User: How can a nanobody grip a largely helical surface where hydrophobic side chains lie among lysines and acidic residues? The target is a GIY-YIG nuclease family protein from Kallipyga.

Target: MLNEKKTYTTYILKCSDGTYYTGYARSLEDRIRLHQEGRGAKYTRSRRPVRLAASWPFSSRSTAMKLEAAIKKCSHKEKEVLVQKKPSPKQMEEDFLKNNKSCS

Starting nanobody: QVQLAETGGGLVQPGGARTLSCAASESLDSFLLLGWYRQAPGKPRELVAEILGKRFFFYGDSLKGRFTISRDNAANTVNLQMNNLAPEDTALYYCNAKKYTDYGRYAYWGQGTQVTVSS

The predicted pose of the binder on its target:
């Protein structure tokens, strides 16, 4: 019997108009399929095709949700930097946790 | 023109600590990226630490845990706290910035401040 490891993935999609969509999902593969079918979100429906630009899997739902919220506050230029740098999930979690402790 | 001025370099004993400071001629809020790079003789320039906006911090792979970057808005400086310094940390340390208004295409650099860790 396989123990399924719970994974919570924060992701950025690049839309056809060059803008970014940020989300979080338990099954990234299924969620992207919904976006491509026009069933993912209103924003992405009119901006298909979409493509995965970056993703960060975590074992903690709280971490994935906090990262999603932080990325949603980013400007387009800031999201472009995240997509280009593609920091690891560990880097995002460690840097995010450190920043949260500093900003209490 | 953006001006960046580094201070805090000098000679340090192994295991010692030092804080570098970078004063900017414009508000820190005008910068998309603020950070520190270093270059040892004969080696390529490498990232030490960098802040994206106000939220995301990036550190060089071999430097994490010993170095901390921070913003000081009151002083309008970007600071690098370096702990447990070793001879391998000997380098010219540069402040670096990229502005929102130029879409991050142009990097602004300070003149650098030398940190030398005795061997």
């Amino acid at each position: 019997m396989l123990n399924e490891k719970k994974t919570y993935t924060t992701y950025i999609l690049k839309c056809s108009d060059g803008t970014y969509y940020t989300g979080y999902a338990r099954s990234l593969e299924d969620r992207i399929r919904l976006h491509q079918e026009g069933r993912g979100a209103k924003y992405t429906r009119s901006r298909r095709p979409v493509r995965l630009a970056a993703s960060w899997p975590f074992s903690s739902r709280s971490t994935a949700m906090k990262l999603e919220a932080a990325i949603k506050k980013c400007s387009h230029k800031e999201k472009e930097v995240l997509v280009q740098k593609k920091p690891s999930p560990k880097q995002m979690e460690e840097d995010f946790l450190k920043n949260n402790k500093s900003c209490s | 023109q953006v001006q960046l001025a580094e201070t805090g370099g000098g000679l340090v004993q192994p295991g010692g600590a030092r804080t570098l400071s970078c004063a900017a001629s414009e508000s820190l809020d005008s910068f998309l990226l603020l950070g520190w790079y270093r270059q040892a003789p004969g080696k390529p320039r490498e990232l030490v630490a960098e802040i994206l906006g106000k939220r995301f911090f990036f550190y060089g792979d071999s430097l994490k845990g010993r170095f901390t970057i921070s913003r000081d808005n009151a002083a309008n400086t970007v600071n690098l706290q370096m702990n447990n310094l070793a001879p391998e940390d000997t380098a010219l340390y540069y402040c670096n910035a990229k502005k929102y208004t130029d879409y991050g295409r142009y990097a602004y650099w300070g003149q650098g401040t030398q940190v030398t860790v005795s061997s």

Model: It must cover nonpolar patches while leaving charges paired or solvated. With each chain numbered sequentially, not by antibody convention, binder Leu52 covers target Val81 and Leu82, while binder Glu50 pairs with target Lys85. All structures and outcomes here are computed, not measured.

User: Where does a variant with tryptophan in place of Phe58 and serine in place of Thr101 land?

Model: Above the start in the predictions, so it becomes the baseline. In CDR2, the larger ring keeps target Pro87 and trades Lys85 for Leu82 and Gln91, perhaps filling the site better. Framework Tyr37 gains a hydrogen bond to target Lys85, while CDR3 position 101 stays peripheral.

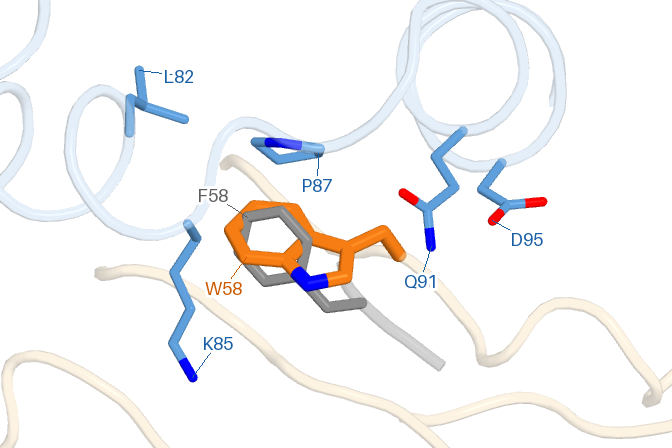
Tryptophan (orange) in place of Phe58 (gray), with target Leu82, Pro87 and Gln91 (blue). These views use one predicted model apiece and draw its polar contacts as dashes; the discussion ignores those that don't recur across predictions.

User: With arginine in place of Phe56 and leucine in place of Phe57, would binding get stronger?

Model: No, it is predicted to weaken greatly, with no reliable pose. In CDR2, Phe56 touches a hydrophobic target patch including Leu67, Ile71 and Phe96, which arginine may suit poorly in this background.

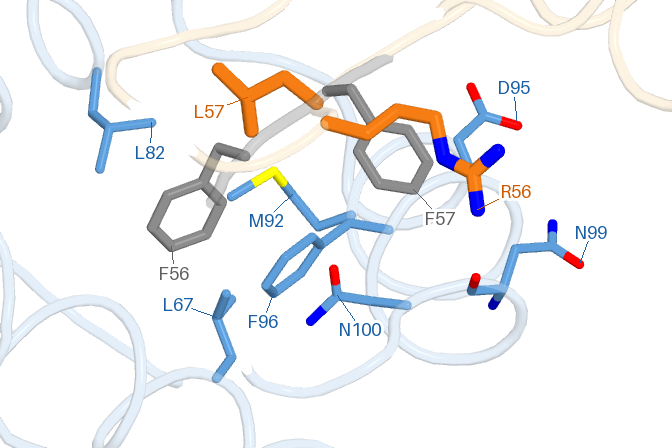
Arginine and leucine in place of Phe56 and Phe57, overlaid on the baseline pose near target Leu67 and Phe96.

User: Do phenylalanine in place of Trp58, threonine in place of Ser101 and aspartate in place of Tyr103 favor binding?

Model: They strongly disfavor predicted binding. The smaller ring loses target Leu82 and Gln91, and in CDR3 aspartate gives up tyrosine's packing against target Lys77.

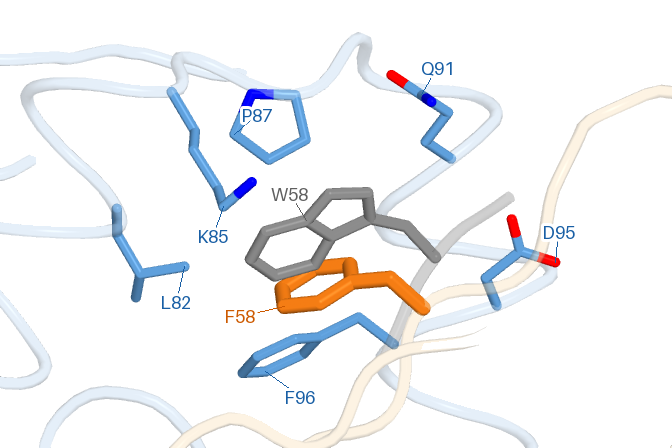
Phenylalanine in place of Trp58, with target Pro87 and Phe96.

User: How would arginine in place of Phe56 and isoleucine in place of Tyr103 change the interaction?

Model: They would weaken it sharply in the model. The binder shifts, and both new side chains merely graze the target, without the old rings' packing.

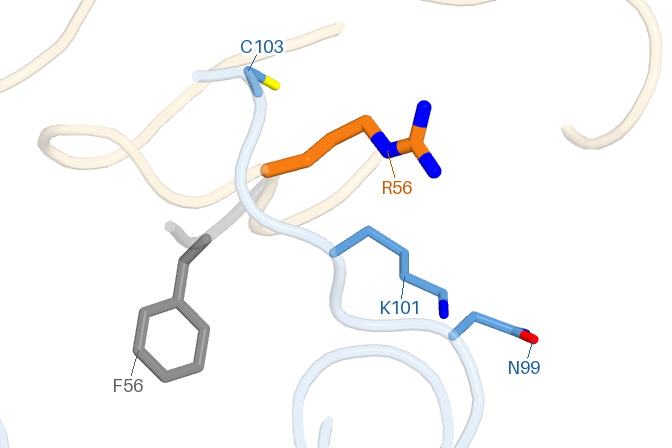
Arginine in place of Phe56 near target Asn99 and Cys103, with the baseline overlaid on the new pose.

User: Suppose we put isoleucine in place of both Leu32 and Tyr103, and leucine in place of Phe57. What happens?

Model: Predicted binding improves, making this the baseline. Both isoleucines, from CDR1 and CDR3, meet target Val81, and binder Leu57 gains a backbone hydrogen bond with target Phe96. These gains may outweigh binder Phe56 losing part of its patch, though no change is isolated.

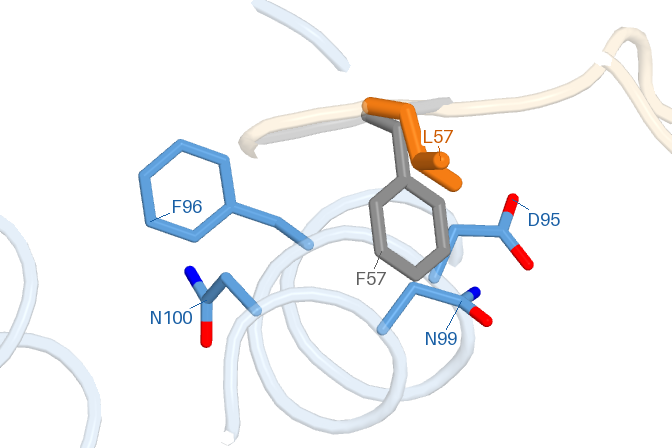
Leucine in place of Phe57, with target Asp95, Phe96 and Asn99.

User: Does tyrosine in place of Ile32, Leu52 and Gly104, with asparagine in place of Trp58, make a better binder?

Model: No, a far worse one is predicted, with no dependable pose. Added rings may crowd the interface, and asparagine offers little of tryptophan's nonpolar surface.

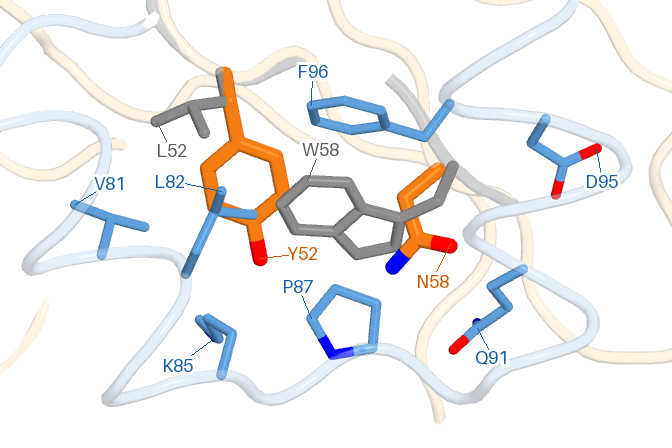
Tyrosine and asparagine in place of Leu52 and Trp58, overlaid on the baseline pose near target Val81 and Pro87.

User: Where does a variant with arginine in place of Leu52 and leucine in place of Gly104 land?

Model: Far below the baseline in the predictions. Its pose is uncertain, but a charge where leucine covers target Val81 and Leu82 is plausibly costly.

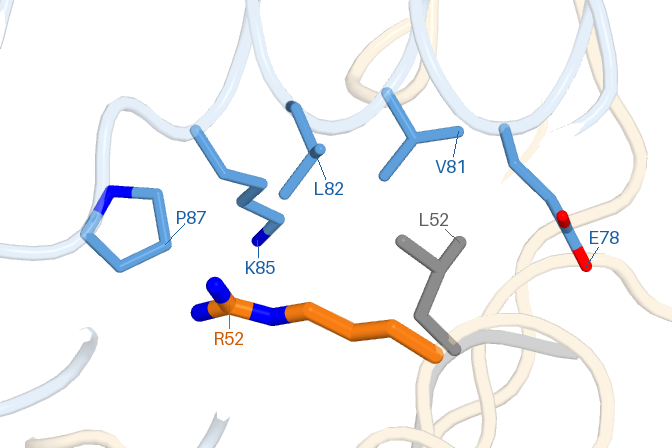
Arginine in place of Leu52, overlaid on the baseline pose near target Val81 and Leu82.

User: With aspartate in place of Glu50 and proline in place of Trp58, would binding strengthen?

Model: No, it is expected to weaken greatly, and no clear pose emerges. The shorter acid may not reach target Lys85, while proline removes the indole and constrains the backbone.

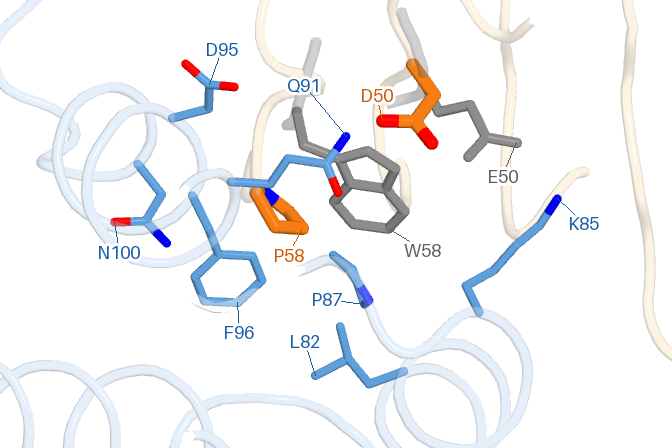
Aspartate and proline in place of Glu50 and Trp58, overlaid on the baseline pose near target Lys85 and Pro87.

User: Do asparagine in place of Gly53, glutamine in place of Tyr59 and methionine in place of Gly104 favor binding?

Model: They disfavor it in the model. Where the glycines hardly touch, asparagine hydrogen-bonds to target Glu78 and methionine meets target Gln84. Glutamine keeps tyrosine's backbone bonds, so the contacts don't explain the decline.

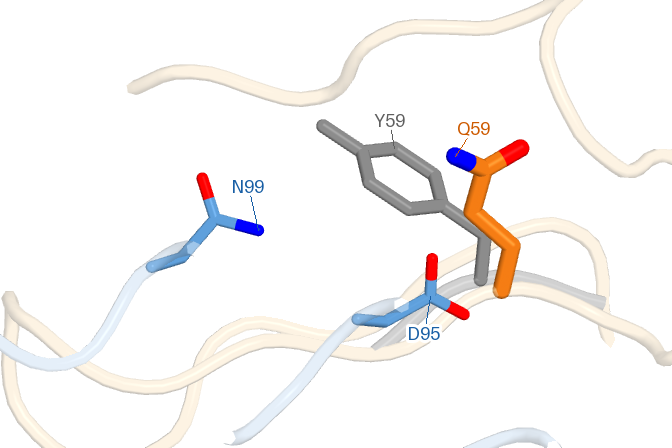
Glutamine in place of Tyr59, with target Asp95 and Asn99.

User: How would asparagine in place of Ser30, arginine in place of Phe56, alanine in place of Tyr100 and serine in place of Ala107 change the interaction?

Model: They are predicted to strengthen it, giving a new baseline. Arginine loses the ring's contacts with target Cys74 and Glu78 but hydrogen-bonds to the target's Phe96 backbone. It may fit now because the ring has already lost much of its patch. Binder Ala100 still meets target Lys77, and the other two positions make no lasting contact.

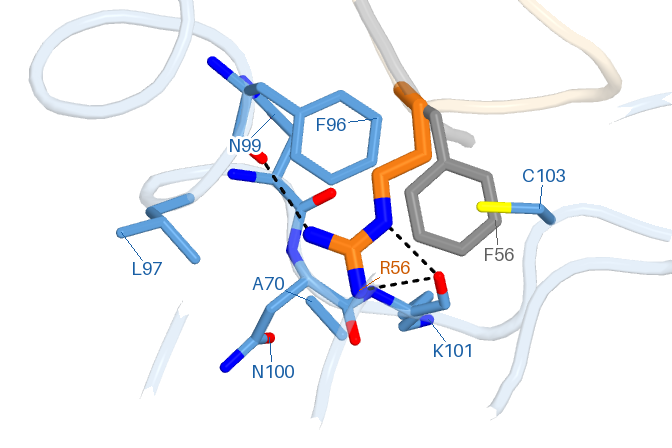
Arginine in place of Phe56, with target Phe96 and Asn100.

User: Suppose we put phenylalanine in place of Arg56 and aspartate in place of Ile103?

Model: Predicted binding weakens. Arginine's hydrogen bond disappears, as does isoleucine's packing against target Lys77, Glu80 and Val81. Nearby target acids may also repel aspartate.

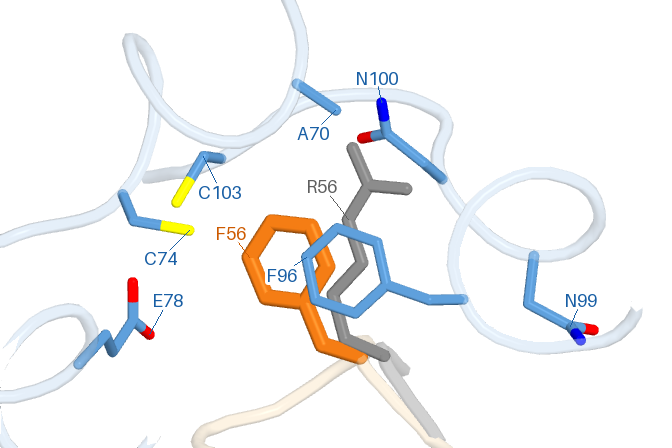
Phenylalanine in place of Arg56, with target Cys74 and Phe96.

User: Do leucine in place of Ile32, isoleucine in place of Tyr59, proline in place of Ile103 and arginine in place of Gly104 make a better binder?

Model: No, a much worse one, as modelled. The pose moves, binder positions 103 and 104 disengage, and position 59 loses its backbone bonds to target Gln91 and Asp95.

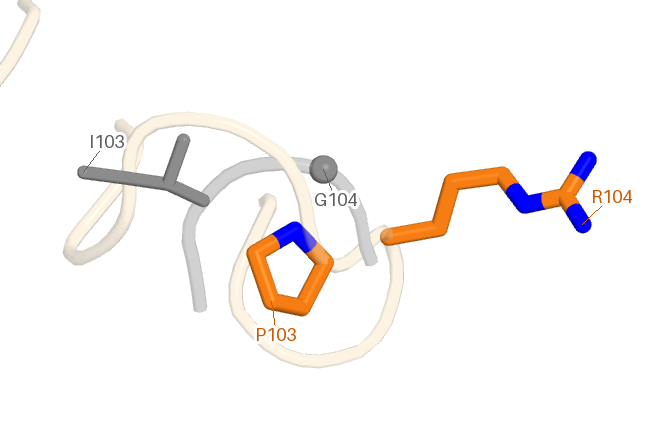
Proline and arginine in place of Ile103 and Gly104, with the baseline overlaid on the new pose.

User: Where does a variant with asparagine in place of Ile32 and lysine in place of Arg56 land?

Model: Far below the baseline in predicted binding, without a trustworthy pose. Asparagine probably suits target Val81 poorly, and lysine keeps arginine's charge but lacks its flat hydrogen-bonding group.

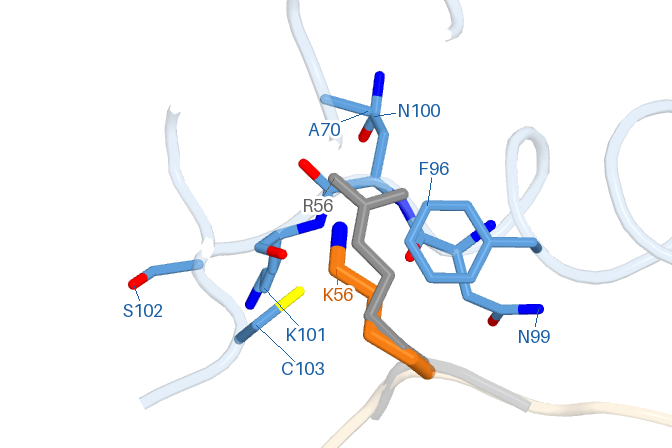
Lysine in place of Arg56, overlaid on the baseline pose near target Phe96 and Asn100.

User: With isoleucine in place of Gly53, lysine in place of Arg55, asparagine in place of Arg56 and methionine in place of Ile103, would binding strengthen?

Model: No, computed binding falls steeply, and the pose is unresolved. Asparagine may be too short to reach target Phe96, and isoleucine may crowd the space beside target Glu78.

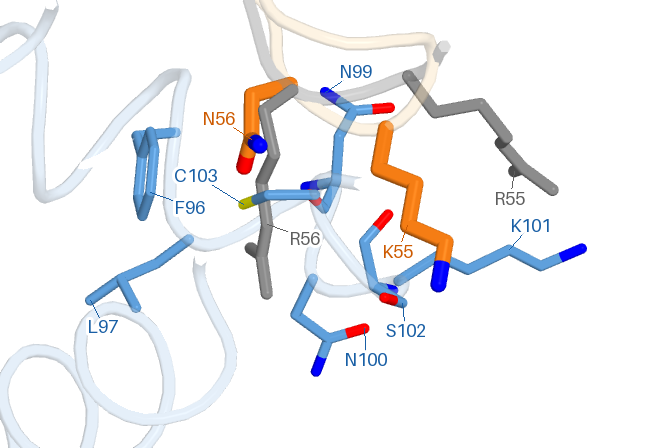
Lysine and asparagine in place of Arg55 and Arg56, overlaid on the baseline pose near target Phe96 and Asn99.

User: Do leucine in place of Ile32, phenylalanine in place of both Arg56 and Leu57, and tyrosine in place of Ile103 favor binding?

Model: They strongly disfavor it in the predictions. These restored starting residues still pack against the target, but both hydrogen bonds to its Phe96 backbone vanish, suggesting that bulk cannot replace them.

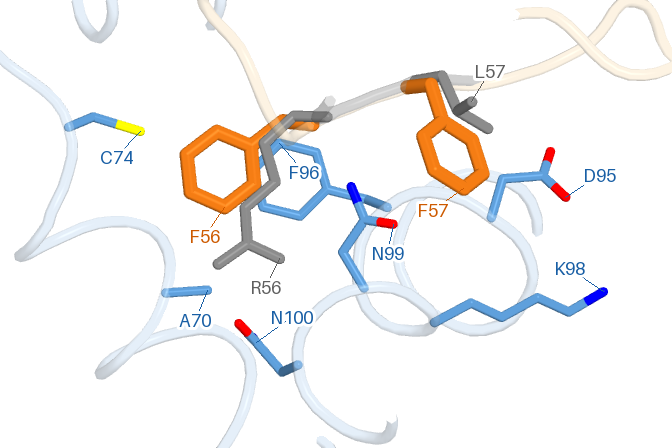
Phenylalanine in place of Arg56 and Leu57, with target Phe96 and Asn99.

User: How would arginine in place of Leu57, tryptophan in place of Tyr59 and threonine in place of Ile103 change the interaction?

Model: They are expected to weaken it severely. No convincing pose forms, perhaps because the changes disturb hydrogen bonds around target Asp95 and Phe96 and reduce cover over Val81.

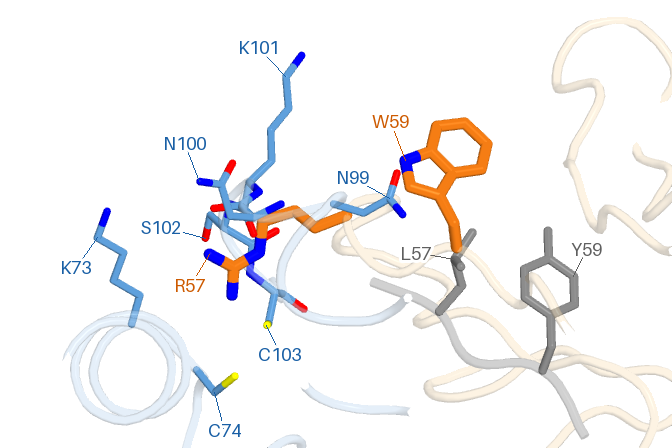
Arginine and tryptophan in place of Leu57 and Tyr59, overlaid on the baseline pose near target Asn99 and Asn100.

User: Suppose we put arginine in place of Leu52, histidine in place of Leu57, asparagine in place of Lys98 and leucine in place of Gly104?

Model: Predicted binding drops sharply, leaving no credible pose. Charge beside target Val81 and Leu82 is again a suspect, although binder Arg52 never appears without Leu104.

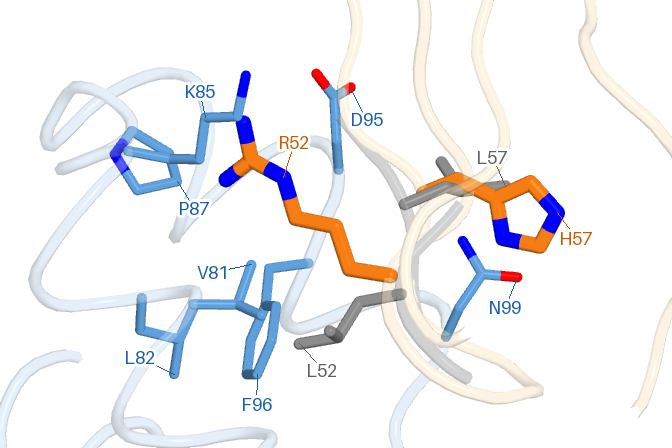
Arginine and histidine in place of Leu52 and Leu57, overlaid on the baseline pose near target Leu82 and Phe96.

User: Which design comes out best?

Model: The baseline carrying Asn30, Ile32, Arg56, Leu57, Trp58, Ala100, Ser101, Ile103 and Ser107. It is predicted to bind far better than the start, with a confidently modelled interface.

Its sequence: QVQLAETGGGLVQPGGARTLSCAASESLDNFILLGWYRQAPGKPRELVAEILGKRRLWYGDSLKGRFTISRDNAANTVNLQMNNLAPEDTALYYCNAKKASDIGRYSYWGQGTQVTVSS

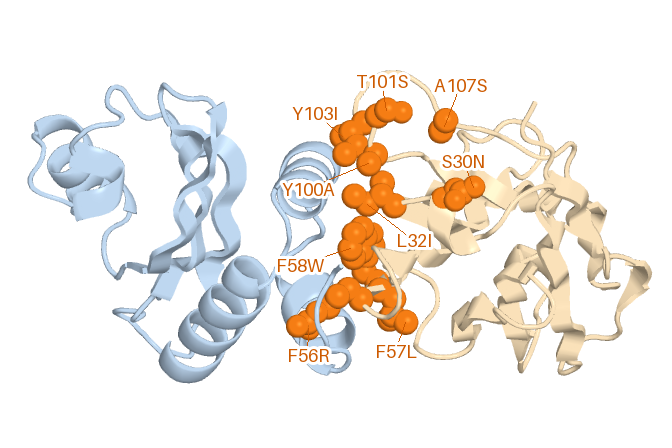
The final complex, with the target pale blue, the binder pale orange and changed side chains as orange spheres.

User: What does this target want from a binder?

Model: The predictions favor aliphatic side chains at binder positions 32, 52 and 103 around target Val81, and tryptophan at 58 across target Leu82, Pro87 and Phe96. Binder Glu50 and Tyr37 supply polar partners for target Lys85.

They also favor backbone hydrogen bonds from binder Leu57 and Tyr59 to the target's stretch from Gln91 to Phe96. Arginine at binder position 56 adds a bond there, but improves a design only alongside Ile32, Leu57, Ile103 and other changes.

Variants with aspartate at binder position 103, arginine or tyrosine at 52, or replacements for Trp58, Tyr59 or the glycines at 53 and 104 all fare worse in the predictions. Since every variant combines changes, these individual preferences remain inferences.